The starting design is an antibody Fv modelled against a largely helical stretch of the synovial sarcoma associated SS18 protein from Echinococcus. Every statement about binding here is inferred from computed structures, and nothing has been measured.

Target: MSWIIGTGEPPNKFTIGRIMDENDLLLDVINNKLAAGNFVDAASYQMVLQRNLVYLLGLSAQSKSPR

Starting design: VH: QVQLQETGGGLVQPGGSMKISCVTSGFDFELYSMSWVRQSPGKGLEWVAEIQDKLDGYTTYYAPSVKGRFTVSRDDSQNMVYLQMNNLRAEDTGIYYCAQVKFFSSSMKYWGQGTTVTVSS VL: DIVLTQTPLTLPVSPGQRATISCRASQSLFKRLYNLLNWYQQKPGQPPKLLVHAGLGLASGVPARFSGSGSGTDFTLTIHPVEPEDFATYYCQQSLEYPWTFGGGTKLEIK

In silico complex, binder last:
């Protein structure tokens, strides 16, 4: 799990920036796992990436809702 | 494009003081921790000091070799990080790099070209 | 403090061959999901360049001939095939706990 989501930290540009740093790292690790044929391991990292992306998309949708 | 540039190096006598600076552009400086790393022929790369971002309270950390003598600081409005070096020793001689520290891995993705500090009688 | 031991100190290879550089940590670098070990390349007169983060992740823009492997205390940087531009010094760095520490370096030389 991402260490940012679930910490109780309020969403702000700092916490969003940290989630983005994790996503970059996750993509690079996933690519390594896929290239090595470690598909089960890659899926575990992909689940964390998916949670982060859903969280970020949820924030973006909330900021646009009052329109 | 991300750029980091160190300045302020030069020659200083043992026991002297010097302040070096790093100006940055091309990224949101206030979101990132910044580190100083030095390099001498005898030691390779040596991490020196780090200052964390505002969310982590601008907390500072130092290598044991410099703790008590060096002070790292930052000015987010100017996109600058500083290293005040006091009571300098010959073993402090080297090239000093500033680097942007990525969160989680604490890898140093972007580096300056370095500024040379020479501590000699 | 965490000690990183790199071997070999000097690695002569011919272009086209495989180079393998080892980094051994004095304690496990695994925390939560990541091995907190990074790899850098440095050429004379230049700052270090990040190649691999979290033991495995190839950084953006780094050629696919570079790969990181290992876990816990034992990590490997592999270059295959070695190209002429790869002759440089390689450093590992741990980010498990302050102070951050580097390995002593491995100089990749043309054979």
């Amino acid at each position: 799990m991402s260490w940012i989501i679930g910490t109780g930290e309020p969403p702000n540009k700092f916490t969003i920036g940290r989630i983005m740093d994790e996503n970059d790292l996750l993509l690079d690790v996933i690519n390594n796992k896929l290239a090595a044929g470690n598909f089960v391991d890659a899926a575990s990292y992909q689940m964390v990436l998916q949670r982060n992306l859903v969280y970020l998309l949820g924030l973006s949708a909330q900021s646009k809702s009052p329109r | 494009q991300v750029q980091l540039q160190e300045t302020g190096g030069g020659l200083v006598q043992p026991g002297g003081s010097m302040k070096i600076s790093c100006v940055t552009s091309g990224f949101d400086f206030e979101l990132y921790s910044m580190s100083w790393v030095r390099q001498s022929p005898g030691k390779g790369l040596e991490w020196v000091a780090e200052i964390q971002d505002k969310l982590d309270g601008y907390t500072t950390y130092y290598a044991p070799s410099v703790k008590g003598r060096f002070t790292v600081s930052r000015d987010d409005s100017q996109n600058m990080v500083y290293l005040q070096m006091n009571n300098l020793r010959a073993e402090d001689t080297g090239i000093y790099y500033c680097a942007q520290v990525k969160f989680f891995s604490s890898s140093m993705k972007y580096w300056g070209q370095g500024t040379t500090v020479t501590v000699s009688s | 403090d965490i000690v990183l031991t790199q071997t070999p100190l000097t690695l002569p290879v011919s272009p086209g061959q495989r180079a393998t550089i080892s980094c051994r940590a004095s304690q496990s670098l695994f925390k939560r999901l990541y091995n907190l070990l990074n790899w850098y390349q440095q050429k004379p007169g230049q700052p270090p360049k990040l190649l691999v983060h979290a033991g495995l992740g190839l950084a953006s823009g780094v050629p696919a001939r570079f790969s990181g492997s290992g876990s816990g205390t034992d990590f490997t940087l592999t270059i295959h095939p070695v190209e002429p531009e790869d002759f440089a010094t390689y450093y590992c760095q741990q980010s498990l706990e302050y102070p951050w520490t580097f390995g002593g370096g491995t100089k990749l030389e043309i054979k």

Numbering is sequential along each chain. The heavy CDR-H1 and CDR-H2 loops cover target K13, F14 and R18, while CDR-H3 reaches target W3, D21, E22 and L25. The light chain continues along the helix to target D28 and N32 and also meets target Y45 and V48. A script chooses the changes, applying each set to the incumbent, the best design so far.

The first candidate is light L56V, in CDR-L2, where leucine rests against target N32 and hydrogen-bonds to it through the backbone. Compared with the start, it is predicted to enhance affinity and becomes the incumbent. Valine touches both target V29 and N32, although the backbone bonds from light 56 and G68 to N32 disappear. The added nonpolar contact with V29 probably outweighs them.

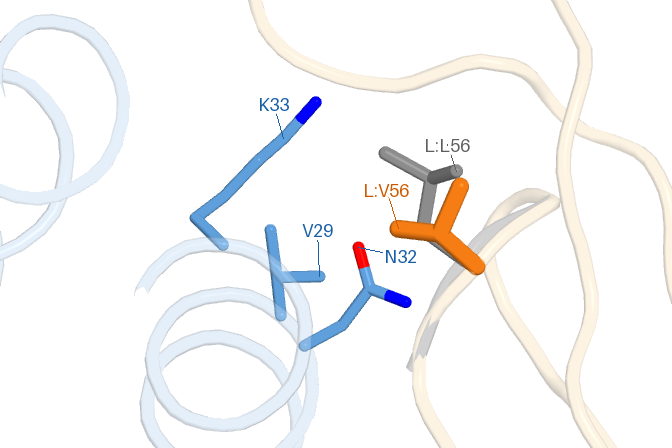
Light L56V beside target V29, N32 and K33, with the old side chain gray, the new one orange and target residues blue. The close-ups each come from a single predicted structure, whose polar contacts are dashed; the text follows the consensus of the predictions, so the two can differ.

Next comes heavy L31V/K54M with light R32I/H53N. Heavy L31 lies against target K13 and F14, heavy K54 against F14, light R32 against target W3, and light H53 against target L25 and D28, with a hydrogen bond to D28. The variant is predicted to bind far more weakly than the incumbent. Both heavy replacements keep their partners, but light I32 leaves W3, light N53 loses the packing on D28, and light Y34 slips off target Y45. These losses may add up, though no one change can be blamed.

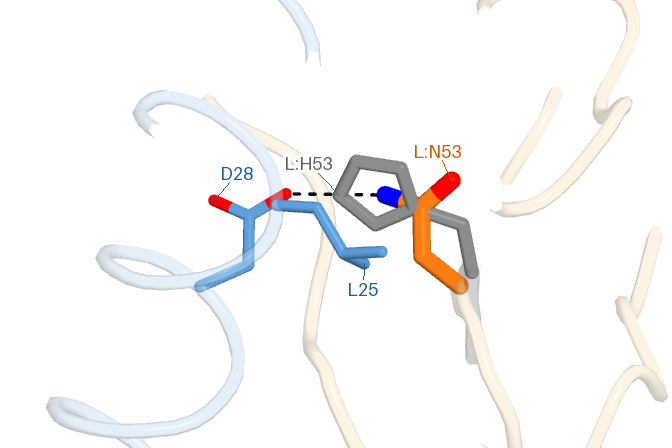
Light H53N with target L25 and D28.

Heavy D56T/S105D with light Y34L/L58F alters a salt bridge to target R18 (heavy D56), a contact with target L25 (heavy S105) and a glancing one with target D28 (light L58). Light Y34 hydrogen-bonds to target E22 and nestles among L25, L26 and Y45. Following these changes, the binder is expected to bind much less tightly. The model cannot place it reliably, so new contacts are unknown. Losing two polar anchors and putting a carboxylate by a leucine are plausible costs.

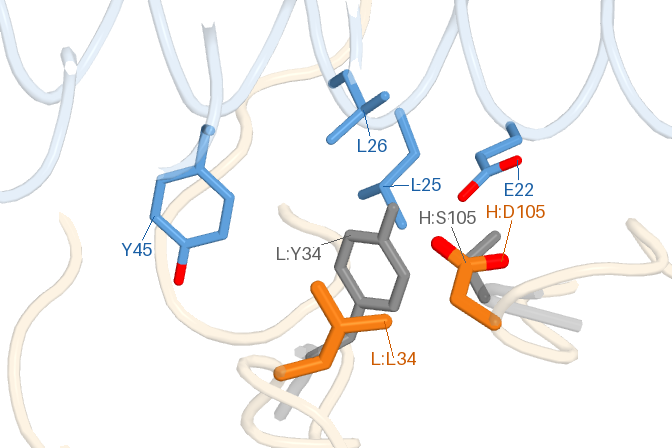
Light Y34L and heavy S105D with target E22, L25, L26 and Y45.

Light H53N now appears alone, replacing the framework histidine that sits on target L25 and D28. The modelled interaction is weakened. Asparagine retains the L25 contact and the hydrogen bond to D28 but no longer lies against D28, suggesting that the ring supplies useful surface as well as a polar group.

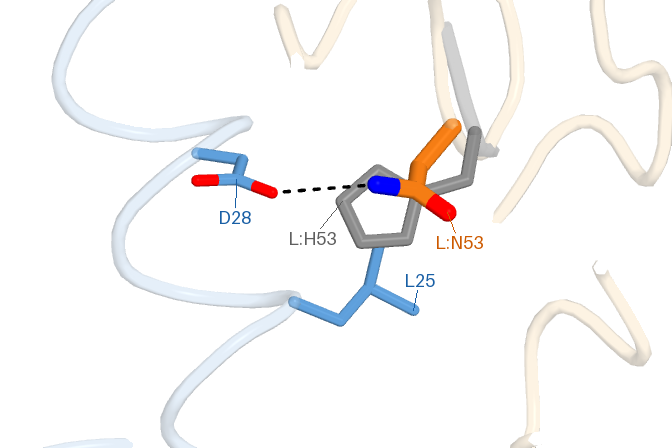
Light H53N next to target L25 and D28.

Heavy K102R/F104P changes CDR-H3, where lysine pairs with target D21 and phenylalanine touches target W3, I4, R18 and E22. With both in place, the binder is predicted to bind more tightly, and it becomes the incumbent. Arginine bridges target D21 and D24, while proline touches W3, E22 and L25. Heavy F103 trades D21 for W3, and heavy S105 eases off L25. The broad guanidinium group may suit the paired acids and proline may stiffen the loop, but their shares cannot be separated.

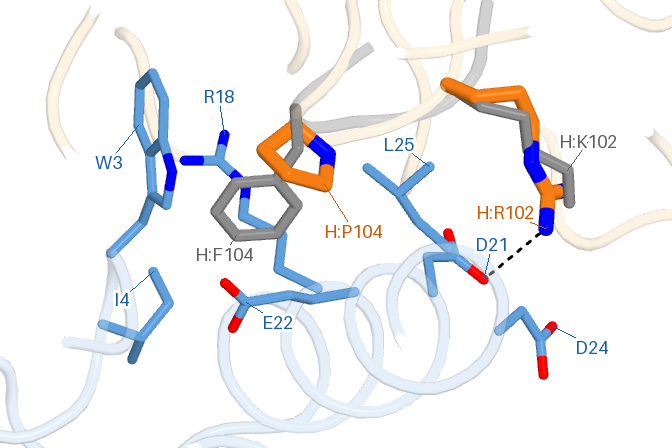
Heavy F104P and K102R with target W3, I4, R18, D21, E22, D24 and L25.

Light L36A/G57Q changes two peripheral residues: L36 grazes target W3, and G57 grazes target D28 and V29. The pair is predicted to reduce affinity sharply, and no dependable binding pose emerges. The sparse original contacts do not explain this. Glutamine may crowd the helix, or alanine may leave CDR-L1 less supported.

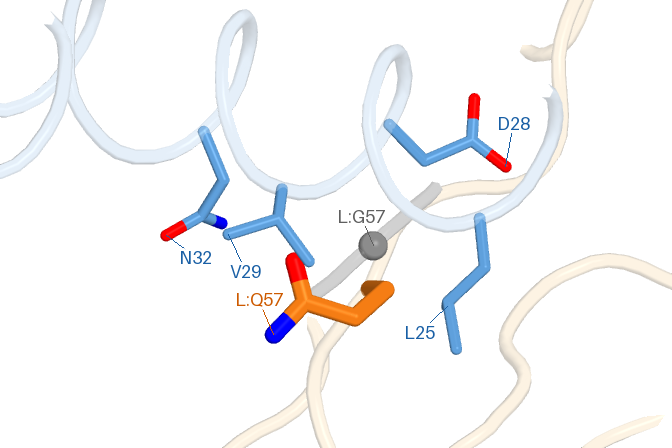
Light G57Q near target L25, D28, V29 and N32.

The next candidate combines heavy L55Y/P104Y with light R32G/L33R. Heavy L55 touches target F14 and R18, heavy P104 target W3, E22 and L25, and light R32 target W3. Light L33 meets target Y45 and V48. Variant and incumbent are predicted to bind about equally, so the incumbent stays. Heavy Y55 adds target T15 and a hydrogen bond to target E9, and light R33 adds a salt bridge to E22. However, heavy 104 and light 32 both leave W3, heavy Y32 loses target D21, and heavy R102 loses target D24. Gains and losses may cancel.

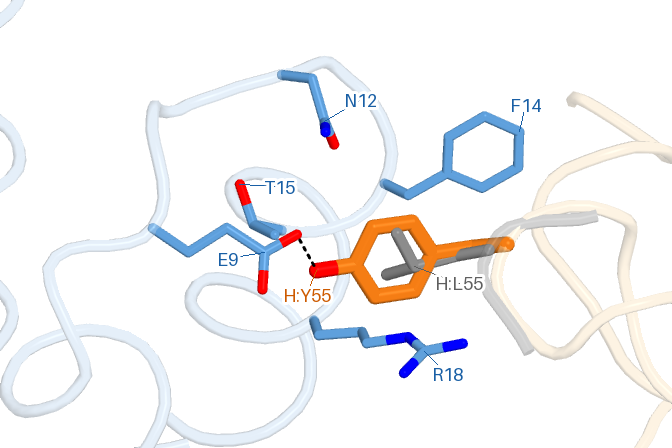
Heavy L55Y with target E9, N12, F14, T15 and R18.

Heavy L31Y with light V56T replaces the leucine on target K13 and F14 and the valine on target V29 and N32. Following these changes, the binder is expected to bind less tightly. Tyrosine adds a hydrogen bond to K13, and threonine regains the backbone bond to N32 but loses V29. That fits the idea that nonpolar contact with V29 matters more than the bond, though tyrosine may share the blame.

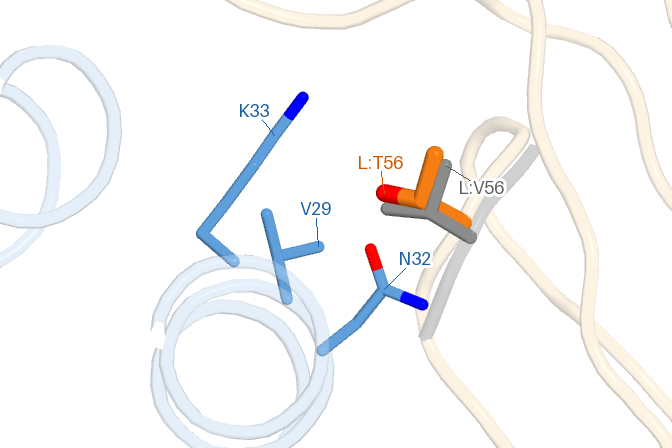
Light V56T beside target V29, N32 and K33.

Heavy L31K/Y32R/R102K with light R32K puts a basic residue at each changed site. Beforehand, heavy L31 touches target K13 and F14, heavy Y32 hydrogen-bonds to target D21, heavy R102 bridges D21 and D24, and light R32 touches target W3. The modelled interaction is greatly weakened. Heavy R32 pairs with D21, heavy K102 keeps both bridges and light K32 keeps W3, but heavy K31 makes no lasting contact. Lost packing on F14 and repulsion from K13 are likely contributors.

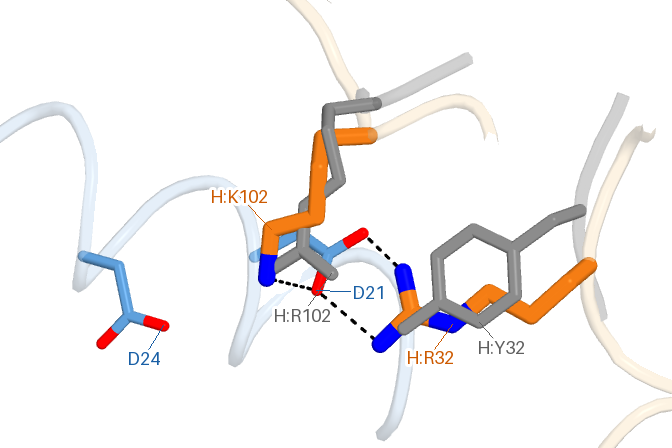
Heavy R102K and Y32R with target D21 and D24.

In heavy K54E/L55Y/M108L with light R32G, the original heavy K54 touches target F14, heavy L55 target F14 and R18, and light R32 target W3. Heavy M108 has no stable target contact. Once these changes are made, the binder is predicted to bind more tightly, and all four carry forward. Heavy Y55 spreads across target W3, E9, N12, F14, T15 and R18, hydrogen-bonding to E9. Heavy E54 stays on F14, joined by heavy D53, while heavy L108 and light G32 stay clear of the target. The tyrosine's reach is a plausible cause, and glutamate may suit this basic patch, but neither is tested alone.

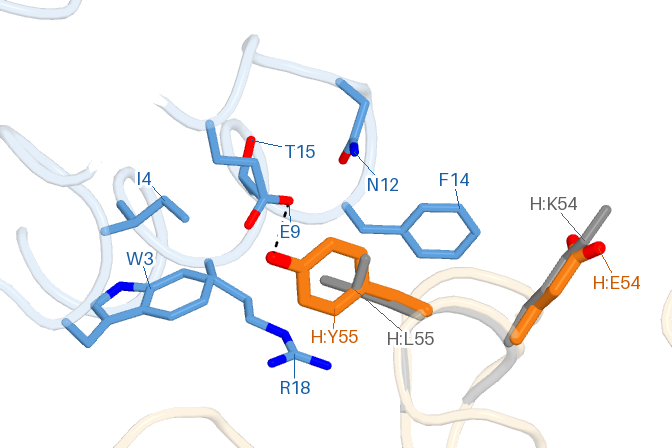
Heavy L55Y and K54E with target W3, I4, E9, N12, F14, T15 and R18.

Heavy S105V replaces a serine that now only brushes target L25. It is predicted to preserve affinity, leaving the incumbent in place. Valine makes fuller contact with L25, and heavy F103 picks up target E22. Perhaps L25, already covered by several binder residues, has little more to offer.

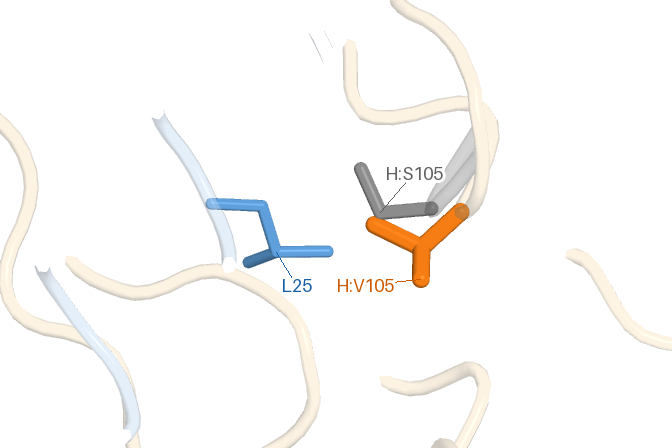
Heavy S105V against target L25.

Heavy E30G/D56G replaces two acids, paired with target K13 and R18 respectively. Variant and incumbent are again predicted to bind about equally, and the incumbent stays. Both salt bridges vanish, and heavy Y55 loses target W3 and N12. These bridges may be worth little because water competes for the charges and heavy D53 still pairs with R18.

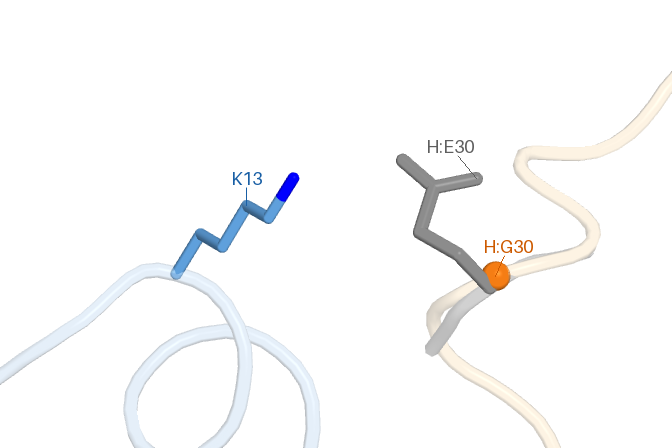
Heavy E30G near target K13.

Heavy L31F/D56E/F103V with light Y34W alters four contacts. Heavy L31 touches target K13 and F14, heavy D56 pairs with target R18, heavy F103 touches target W3 and R18, and light Y34 bonds to target E22 amid L25, L26 and Y45. The binder is then expected to bind less tightly. The heavy replacements keep their partners, while tryptophan gains target V29 but gives up E22. Heavy Y55 also loses packing on target E9 and T15. The missing tyrosine hydroxyl is one possible cause.

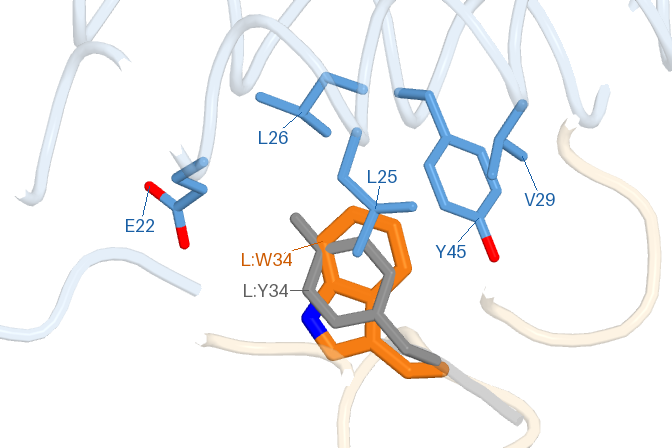
Light Y34W with target E22, L25, L26, V29 and Y45.

Light G57E adds a side chain where glycine skims target D28 and V29. The modelled interaction is greatly weakened. Glutamate touches both and hydrogen-bonds to target N32, but light V56 loses V29 and N32, and light Y34 loses target Y45. The added bulk probably pushes the light chain off the helix, and a negative charge beside D28 may worsen matters.

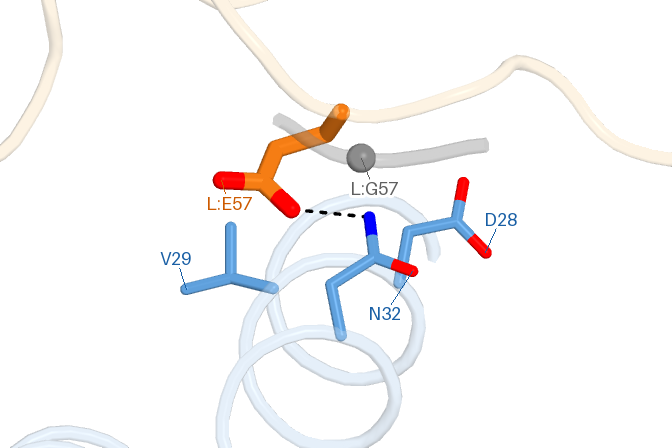
Light G57E with target D28, V29 and N32.

Heavy L31G/D53A with light L58W/S60R changes both ends of the site. Heavy L31 touches target K13 and F14, heavy D53 touches F14 and pairs with target R18, and both light residues graze target D28. With these changes, the binder is predicted to bind far more loosely. Light W58 reaches target N31 and A35, and light R60 only skims target D24 and D28. The shortened heavy residues hardly reach the target, and heavy Y55 loses target W3 and E9. Stripping the surface around F14 and R18 likely outweighs the peripheral gains.

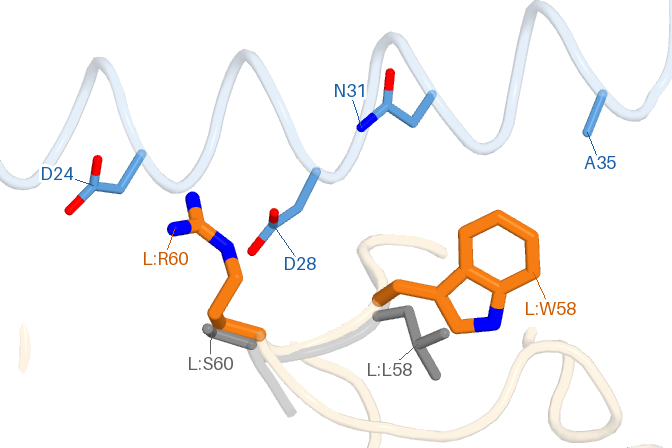
Light L58W and S60R near target D24, D28, N31 and A35.

The best design overall carries heavy K54E/L55Y/K102R/F104P/M108L and light R32G/L56V. It is predicted to bind far better than the start, with a confidently modelled interface.

Final design: VH: QVQLQETGGGLVQPGGSMKISCVTSGFDFELYSMSWVRQSPGKGLEWVAEIQDEYDGYTTYYAPSVKGRFTVSRDDSQNMVYLQMNNLRAEDTGIYYCAQVRFPSSSLKYWGQGTTVTVSS VL: DIVLTQTPLTLPVSPGQRATISCRASQSLFKGLYNLLNWYQQKPGQPPKLLVHAGVGLASGVPARFSGSGSGTDFTLTIHPVEPEDFATYYCQQSLEYPWTFGGGTKLEIK

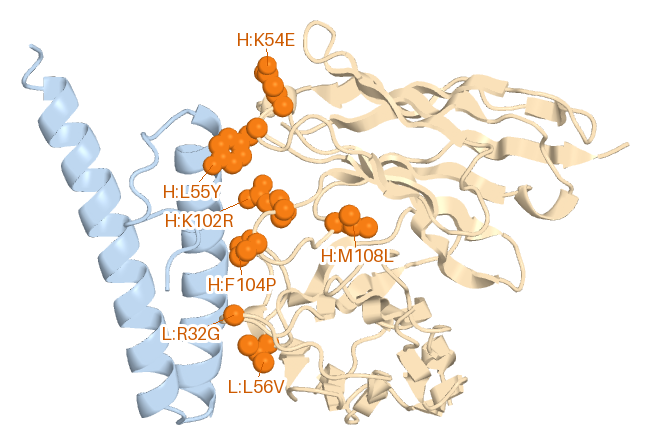
The final complex, with the target pale blue, the binder pale orange and side chains that differ from the start shown as orange spheres.

The predictions favor covering target F14 and R18 with leucine at heavy 31, aspartate at heavy 53 and a tyrosine at heavy 55 that reaches target E9. They favor arginine at heavy 102 for target D21 and D24, proline at heavy 104 over target E22 and L25, and tyrosine at light 34 joining E22 to the nonpolar L25, L26 and Y45. These preferences all come from combined changes. Single changes give firmer support for histidine at light 53 against target D28, valine at light 56 against target V29, and glycine at light 57. Heavy 105 accepts serine or valine, and the acids at heavy 30 and 56 appear dispensable. The predictions argue against bulk or negative charge at light 57 and, less directly, against positive charge facing target K13 or trading close packing for an extra hydrogen bond.